User: The target is a bacterial protein with a type-2 glutamine amidotransferase domain.

Target sequence: MMNRPVPQEKPPMCRMLAFASQKPLDIAPFLAHLARLSAHGNLVERWEKRPGGNHPDGWGIAFRGTGETRLLRSGEPAATDPGLAGIRGSADWFLGHVRYASDTATVNERNAHPFLVDGIALGHNGTFRGRIGEEAGSRKVSDTLIFLERLAGAWKERTLAGLHGALERLLSDRGLVGNYSAANMLILSGESLFALRNYRKDEGYYTLYLQAEAGRVTVASEPLDDPPGWRLLDDGELVELSPQAPRSMRIRLAP

Starting 65-residue minibinder: MEVPKVNLPEKVRKEFEKKFKEIVEKYDDPQERAREFFKFADKKASEFHSADDGYLLFFELMAQL

Folding the sequences together gives this model.
Amino acid sequence: MMNRPVPQEKPPMCRMLAFASQKPLDIAPFLAHLARLSAHGNLVERWEKRPGGNHPDGWGIAFRGTGETRLLRSGEPAATDPGLAGIRGSADWFLGHVRYASDTATVNERNAHPFLVDGIALGHNGTFRGRIGEEAGSRKVSDTLIFLERLAGAWKERTLAGLHGALERLLSDRGLVGNYSAANMLILSGESLFALRNYRKDEGYYTLYLQAEAGRVTVASEPLDDPPGWRLLDDGELVELSPQAPRSMRIRLAP
Amino acid sequence: MEVPKVNLPEKVRKEFEKKFKEIVEKYDDPQERAREFFKFADKKASEFHSADDGYLLFFELMAQL
Repeated sequence: MMNRPVPQEKPPMCRMLAFASQKPLDIAPFLAHLARLSAHGNLVERWEKRPGGNHPDGWGIAFRGTGETRLLRSGEPAATDPGLAGIRGSADWFLGHVRYASDTATVNERNAHPFLVDGIALGHNGTFRGRIGEEAGSRKVSDTLIFLERLAGAWKERTLAGLHGALERLLSDRGLVGNYSAANMLILSGESLFALRNYRKDEGYYTLYLQAEAGRVTVASEPLDDPPGWRLLDDGELVELSPQAPRSMRIRLAP
Repeated sequence: MEVPKVNLPEKVRKEFEKKFKEIVEKYDDPQERAREFFKFADKKASEFHSADDGYLLFFELMAQL
């Protein structure tokens, strides 16, 4: 007997957020926003007609405080996890992810995003198919981890332009990625944070919004607050989250 | 396991505390409690503040249970 109702034929889903800031920010408000996205998603509830629009199947964060990057992951629901609620710190880069799993047997710390390979942290909303999907099945690991392994190999120069080229090559390889649902990604490498919005379907769910403020840039699956200034990223828009001025490039994929 | 304490005007804090008590009495499921409290915080933010102080207060109040 299944333990929860699942939308018919929907893959695993997520909500995520990130910021980059000139001055370190207290992360507690962002942990609270992550918990809110876990308990209740405004865009998801409307789009999916799923009650609550929740993403309770684990959480993860990566952030840089006083010169070091911390990675914390859990299979617990973010909205009610004392382990999340008790985290303290300030950060100039932050990435957070909450998960909705189609298979509750995969709900654990190990499958929570972000994943980390070769100094790259990756949080992903979507599902890869093709050889990545097949390898995920055979290795019994996340398709996102396998994509990150490929990205780490393809992204030679750790710049925006290098990332742009690597993502175009990987996502254009139909045998590798298949007919994936979306490649919405938050990517942290060294001192740089990036966001990609790219989807093949369900554009109203696979959203990433950007808000640029003086000294801070934020990206989130849904706007985190009510003031005007949240801009929906375009399909294929790759953004380097620089608190001075975000820079964008577009990925162009073969049909 | 210590959570941040929230700096809110006393009158606003008491409104949230009253709502929290009502929610705890009405719902047994912690996920439903969180969802209902966060919806209340969103509603209050449209009147006075951003919602994140309300979200942070949920963590503070849950730690006191």

Where do they meet?

Expert: The modelled site includes a target helix spanning A28 to A39, loop residues H40, P51, G52 and P56, and the stretch from P77 to R88. The structures, and whether binding rises or falls, are computed predictions that no measurement confirms.

User: Call the best design so far the working design, and take residues as the binder's unless marked as the target's. What about D42V+F59L? D42 grazes target H40 and N42, while F59 rests on target A35, A79 and A85.

Expert: It is predicted to be severely damaging. No reliable pose emerges, so contacts cannot explain the loss.

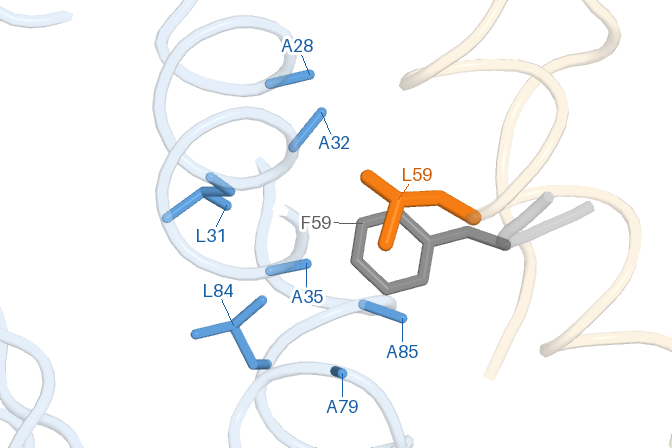
F59L is shown near target A35, A79 and A85, with the old side chain gray, the new one orange and target residues blue. In every panel, a dashed line is a polar contact in that particular model; the text goes by what most predictions agree on, which may be fewer bonds.

User: And M1F+A34P? M1 brushes target P82, and A34 lightly touches target A39, A79 and T80.

Expert: This variant is predicted to bind far more weakly. Both new residues pack more closely, but Q31 loses target P77 and T80. Proline may distort binder helix 2, though its effect is not isolated.

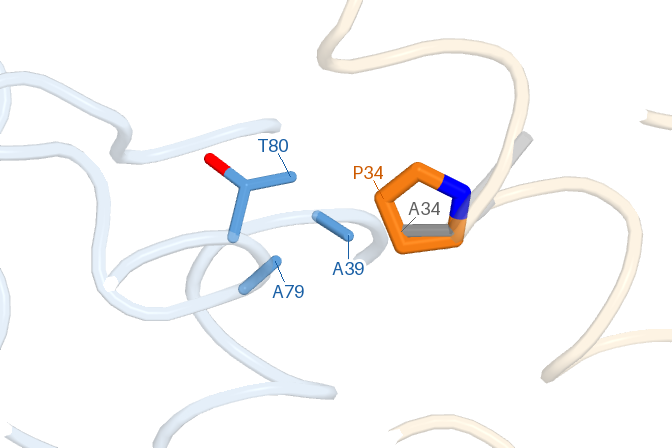
A34P is shown with target A39, A79 and T80.

User: What about Q31V+R35L? Q31 lies against target P77 and hydrogen-bonds to target T80; R35 meets target H40 and G52.

Expert: The pair is predicted to diminish binding greatly. With the binder's placement uncertain, the cause is unresolved.

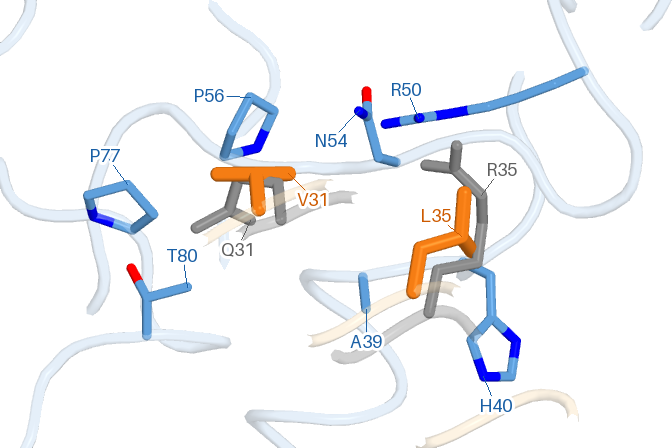
Q31V+R35L is shown with target H40, P77 and T80.

User: P4D+R35K+L56E? Besides R35, this replaces P4, against target R88, and L56, against target A28 and A32.

Expert: It is predicted to be strongly deleterious. D4 forms a salt bridge with target R88, but K35 makes only glancing contact and E56 shifts to target P29. A carboxylate probably suits the nonpolar alanine patch poorly.

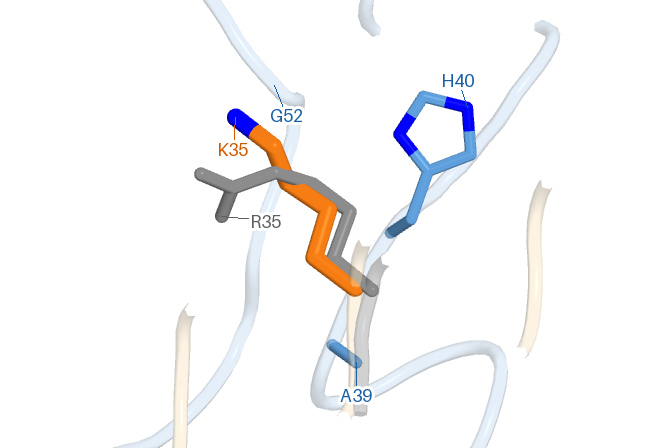
R35K is shown with target A39, H40 and G52.

User: How about V3L+F38A? V3 contacts target A85, and F38 covers target A35, R36 and A39.

Expert: It is predicted to be neutral, so the start remains the working design. A38 hardly reaches the target, but L3 meets target P82 and makes a backbone hydrogen bond with target R88, while D52 gains a salt bridge to target R36. These gains may offset the missing ring.

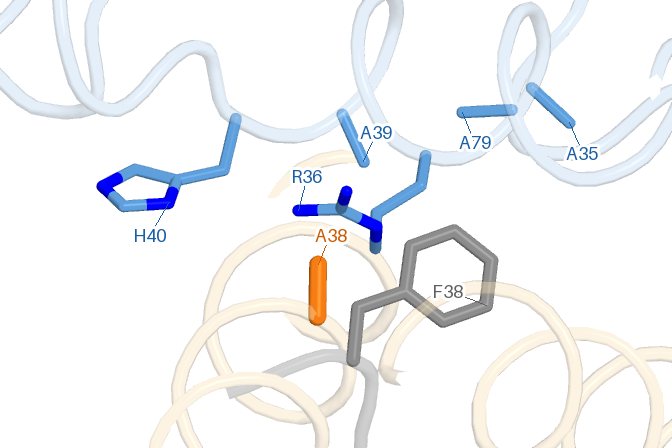
F38A is shown with target A35, R36 and A39.

User: And E2Q+P4A+Q31V? E2 has no lasting contact, P4 meets target R88, and Q31 meets target P77 and T80.

Expert: Much weaker binding is predicted. Q2 and A4 only skim the target, and V31 keeps target P77 but loses the hydrogen bond. Short, branched valine may offer too little packing in exchange, although the other substitutions could contribute.

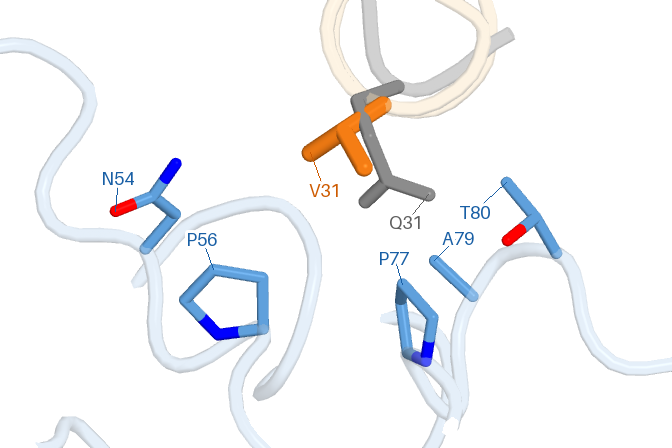
Q31V is shown with target P56, P77 and T80.

User: M1K+F59E? M1 grazes target P82, and F59 covers target A35, A79 and A85.

Expert: This is predicted to be highly damaging, with no dependable pose. Burying a charge among alanines is a plausible cause, but there are no contacts to confirm it.

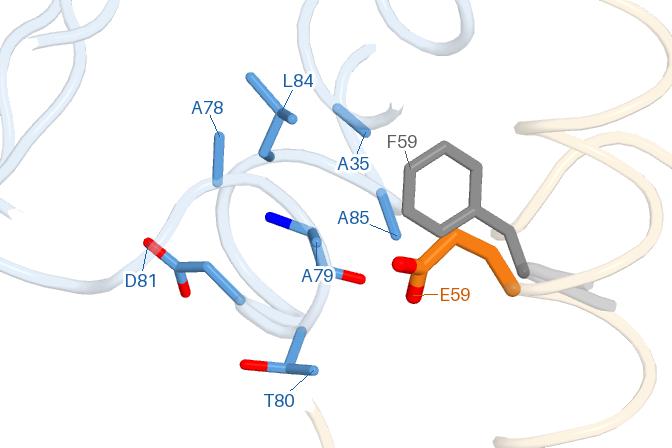
F59E is overlaid on the earlier design's pose beside target A35, A79 and A85.

User: What about D28K+Y55W? D28 has no stable contact, while Y55 lies on target A32, H33 and R36.

Expert: It is predicted to boost binding and becomes the working design. W55 nestles among target L31, A32, A35, A79, L84 and A85, hydrogen-bonding to the backbone of target A79. K28 stays off the interface, so the indole's broad surface and NH donor are the likelier cause.

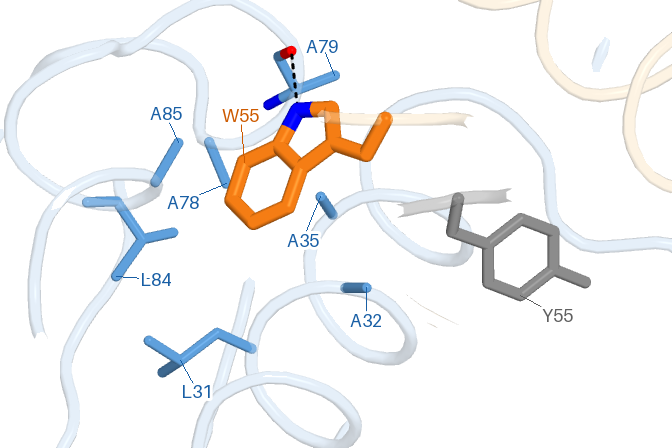
Y55W is shown with target L31, A79 and L84.

User: And E32K+D52T? E32 lacks a steady partner, and D52 now rests on target A28.

Expert: The variant is predicted to bind more weakly. Neither new residue holds a contact, and A51 loses target P29, suggesting that the start of binder helix 3 loosens.

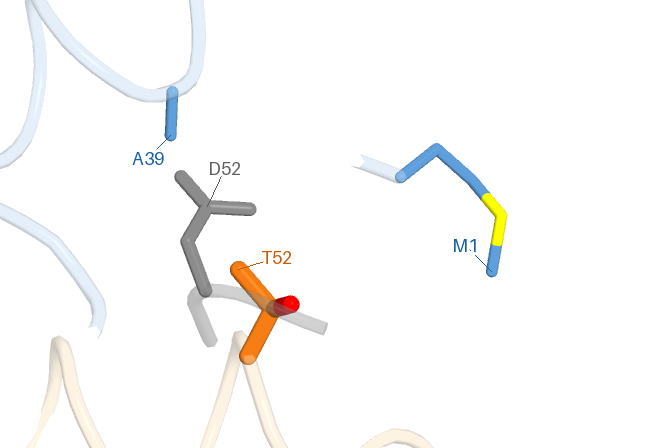
D52T is shown with target M1 and A39, the old binder overlaid on the new pose.

User: F16Y+D52T+W55Y? F16 has no lasting contact, D52 meets target A28, and W55 sits between the target helix and target A79.

Expert: This is predicted to be beneficial, and all three carry forward alongside K28. Y16 stays off the interface, T52 engages target P29, A32 and H33, and Y55 meets target A32 and R36. L56 regains target A32, and F59 regains target A35. Threonine's fit may therefore depend on residue 55, though Y16 could also matter.

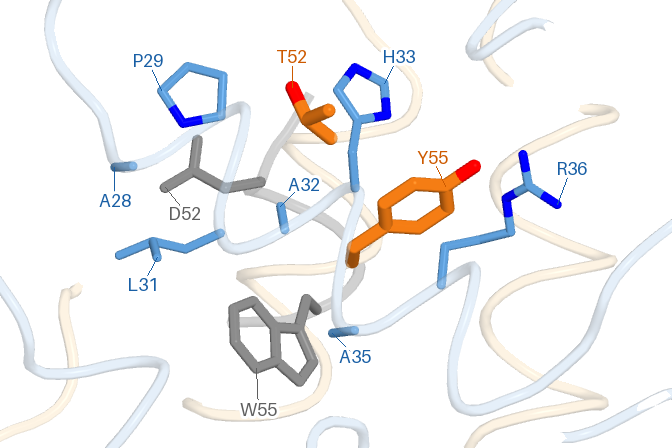
D52T+W55Y is shown with target P29, A32, H33 and R36.

User: How about Q31M+R35L? Q31 still meets target P77 and T80, and R35 leans on target H40.

Expert: The pair is predicted to be advantageous and joins the working design. M31 reaches target A39, P56, P77 and A79, while L35 fits against target H40, P51 and G52. Broader nonpolar packing apparently outweighs the lost hydrogen bond. The contrast with Q31V+R35L suggests that methionine's reach matters, although the backgrounds differ.

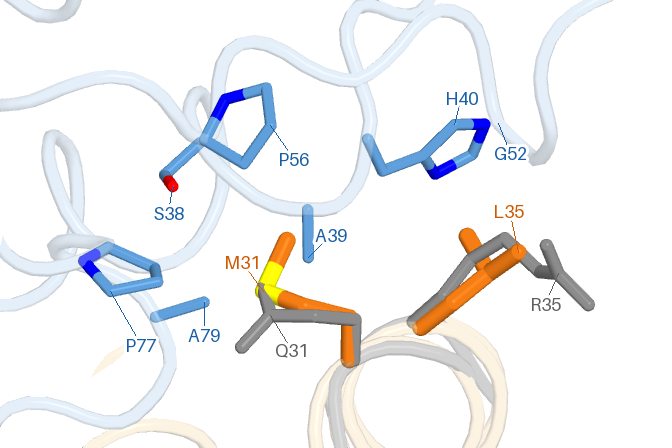
Q31M+R35L is shown with target H40, G52, P56 and P77.

User: And P4A+L56Y? P4 now touches target A85, and L56 covers target A28 and A32.

Expert: It is predicted to be tolerated, without gain, and is not kept. Y56 retains leucine's partners, adds target A85 and hydrogen-bonds to the backbone of target A28, while A4 merely brushes target R88. Gains and losses may cancel.

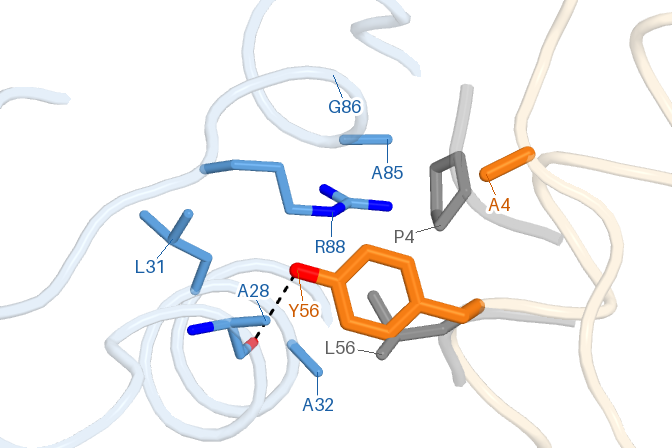
P4A+L56Y is shown with target A28, A32, A85 and R88.

User: F58I+F59Y? F58 grazes target A79, and F59 contacts target A35, A79, T80, D81 and A85.

Expert: This is predicted to diminish binding. I58 loses contact, and Y59 hydrogen-bonds to the backbone of target L31 while leaving target A79, T80 and D81. Satisfying the hydroxyl may draw the ring off that loop.

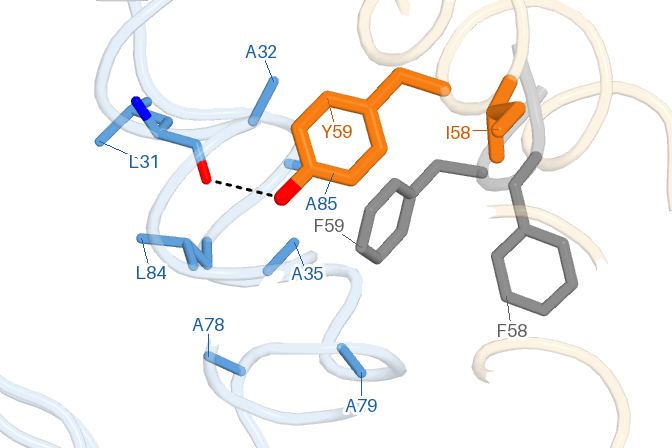
F58I+F59Y is shown with target L31, A35, A79 and A85.

User: What about M31G+F38I? M31 contacts target A39, P56, P77 and A79; F38 contacts target A35, R36, A39 and A79.

Expert: It is predicted to be severely deleterious, and no trustworthy pose results. Glycine removes the side chain and tends to destabilize helices, making it a likely contributor, especially as an earlier variant tolerates losing F38.

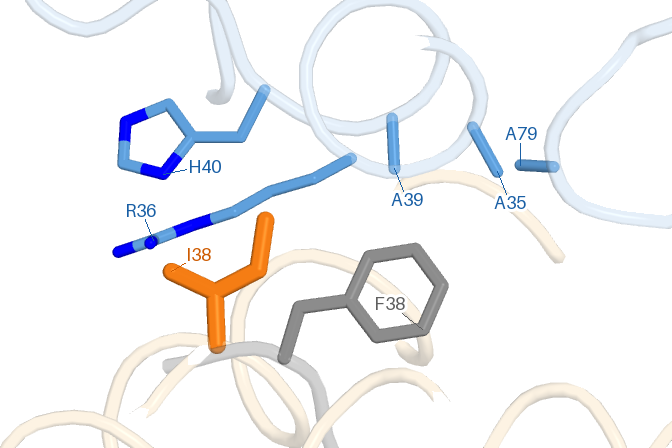
F38I is shown with target A35, R36, A39 and A79.

User: And E2D+L35M+L56I? E2 skims target G86 and R88, L35 meets target H40, P51 and G52, and L56 meets target A28 and A32.

Expert: It is predicted to bind far more weakly. M35 keeps only target G52, I56 moves to target P29, and F59 loses target A79 and T80. New polar contacts, including a salt bridge from K39 to target E45, apparently cannot compensate for the poorer fit.

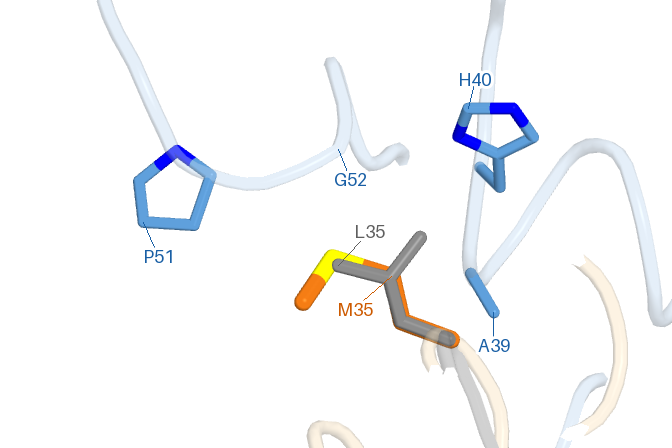
L35M is shown with target H40, P51 and G52.

User: Which design is best overall?

Expert: The one carrying F16Y+D28K+Q31M+R35L+D52T, predicted to bind much more tightly than the start, with a confidently modelled interface.

Final sequence: MEVPKVNLPEKVRKEYEKKFKEIVEKYKDPMERALEFFKFADKKASEFHSATDGYLLFFELMAQL

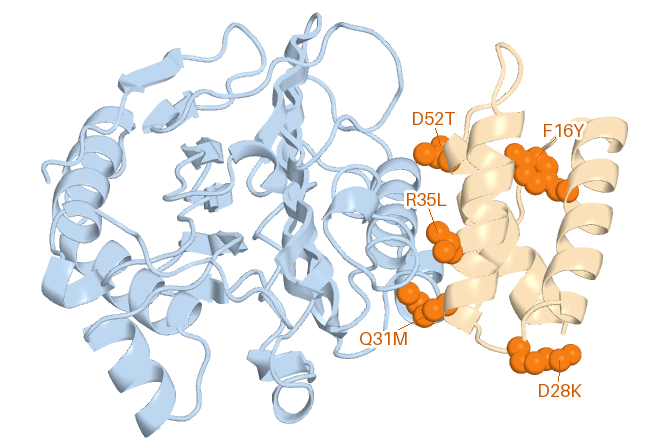
The final complex shows the target in pale blue, the binder in pale orange and side chains differing from the start as orange spheres.

User: What does this target want from a binder?

Expert: The predictions favor closely fitted, mostly nonpolar side chains over its alanines and prolines. On binder helix 2, that means long, flexible methionine at 31 and leucine at 35, supported by F38 and K39. On helix 3, it means threonine at 52 paired with tyrosine at 55, leucine or possibly tyrosine at 56, and phenylalanine at 59, bridging the target's helix and loop.

They disfavor valine or glycine at 31, proline at 34, lysine or methionine at 35, glutamate or isoleucine at 56, and leucine, glutamate or tyrosine at 59. These preferences are inferred from combined substitutions, but overall the predictions favor preserving packing over trading it for a salt bridge.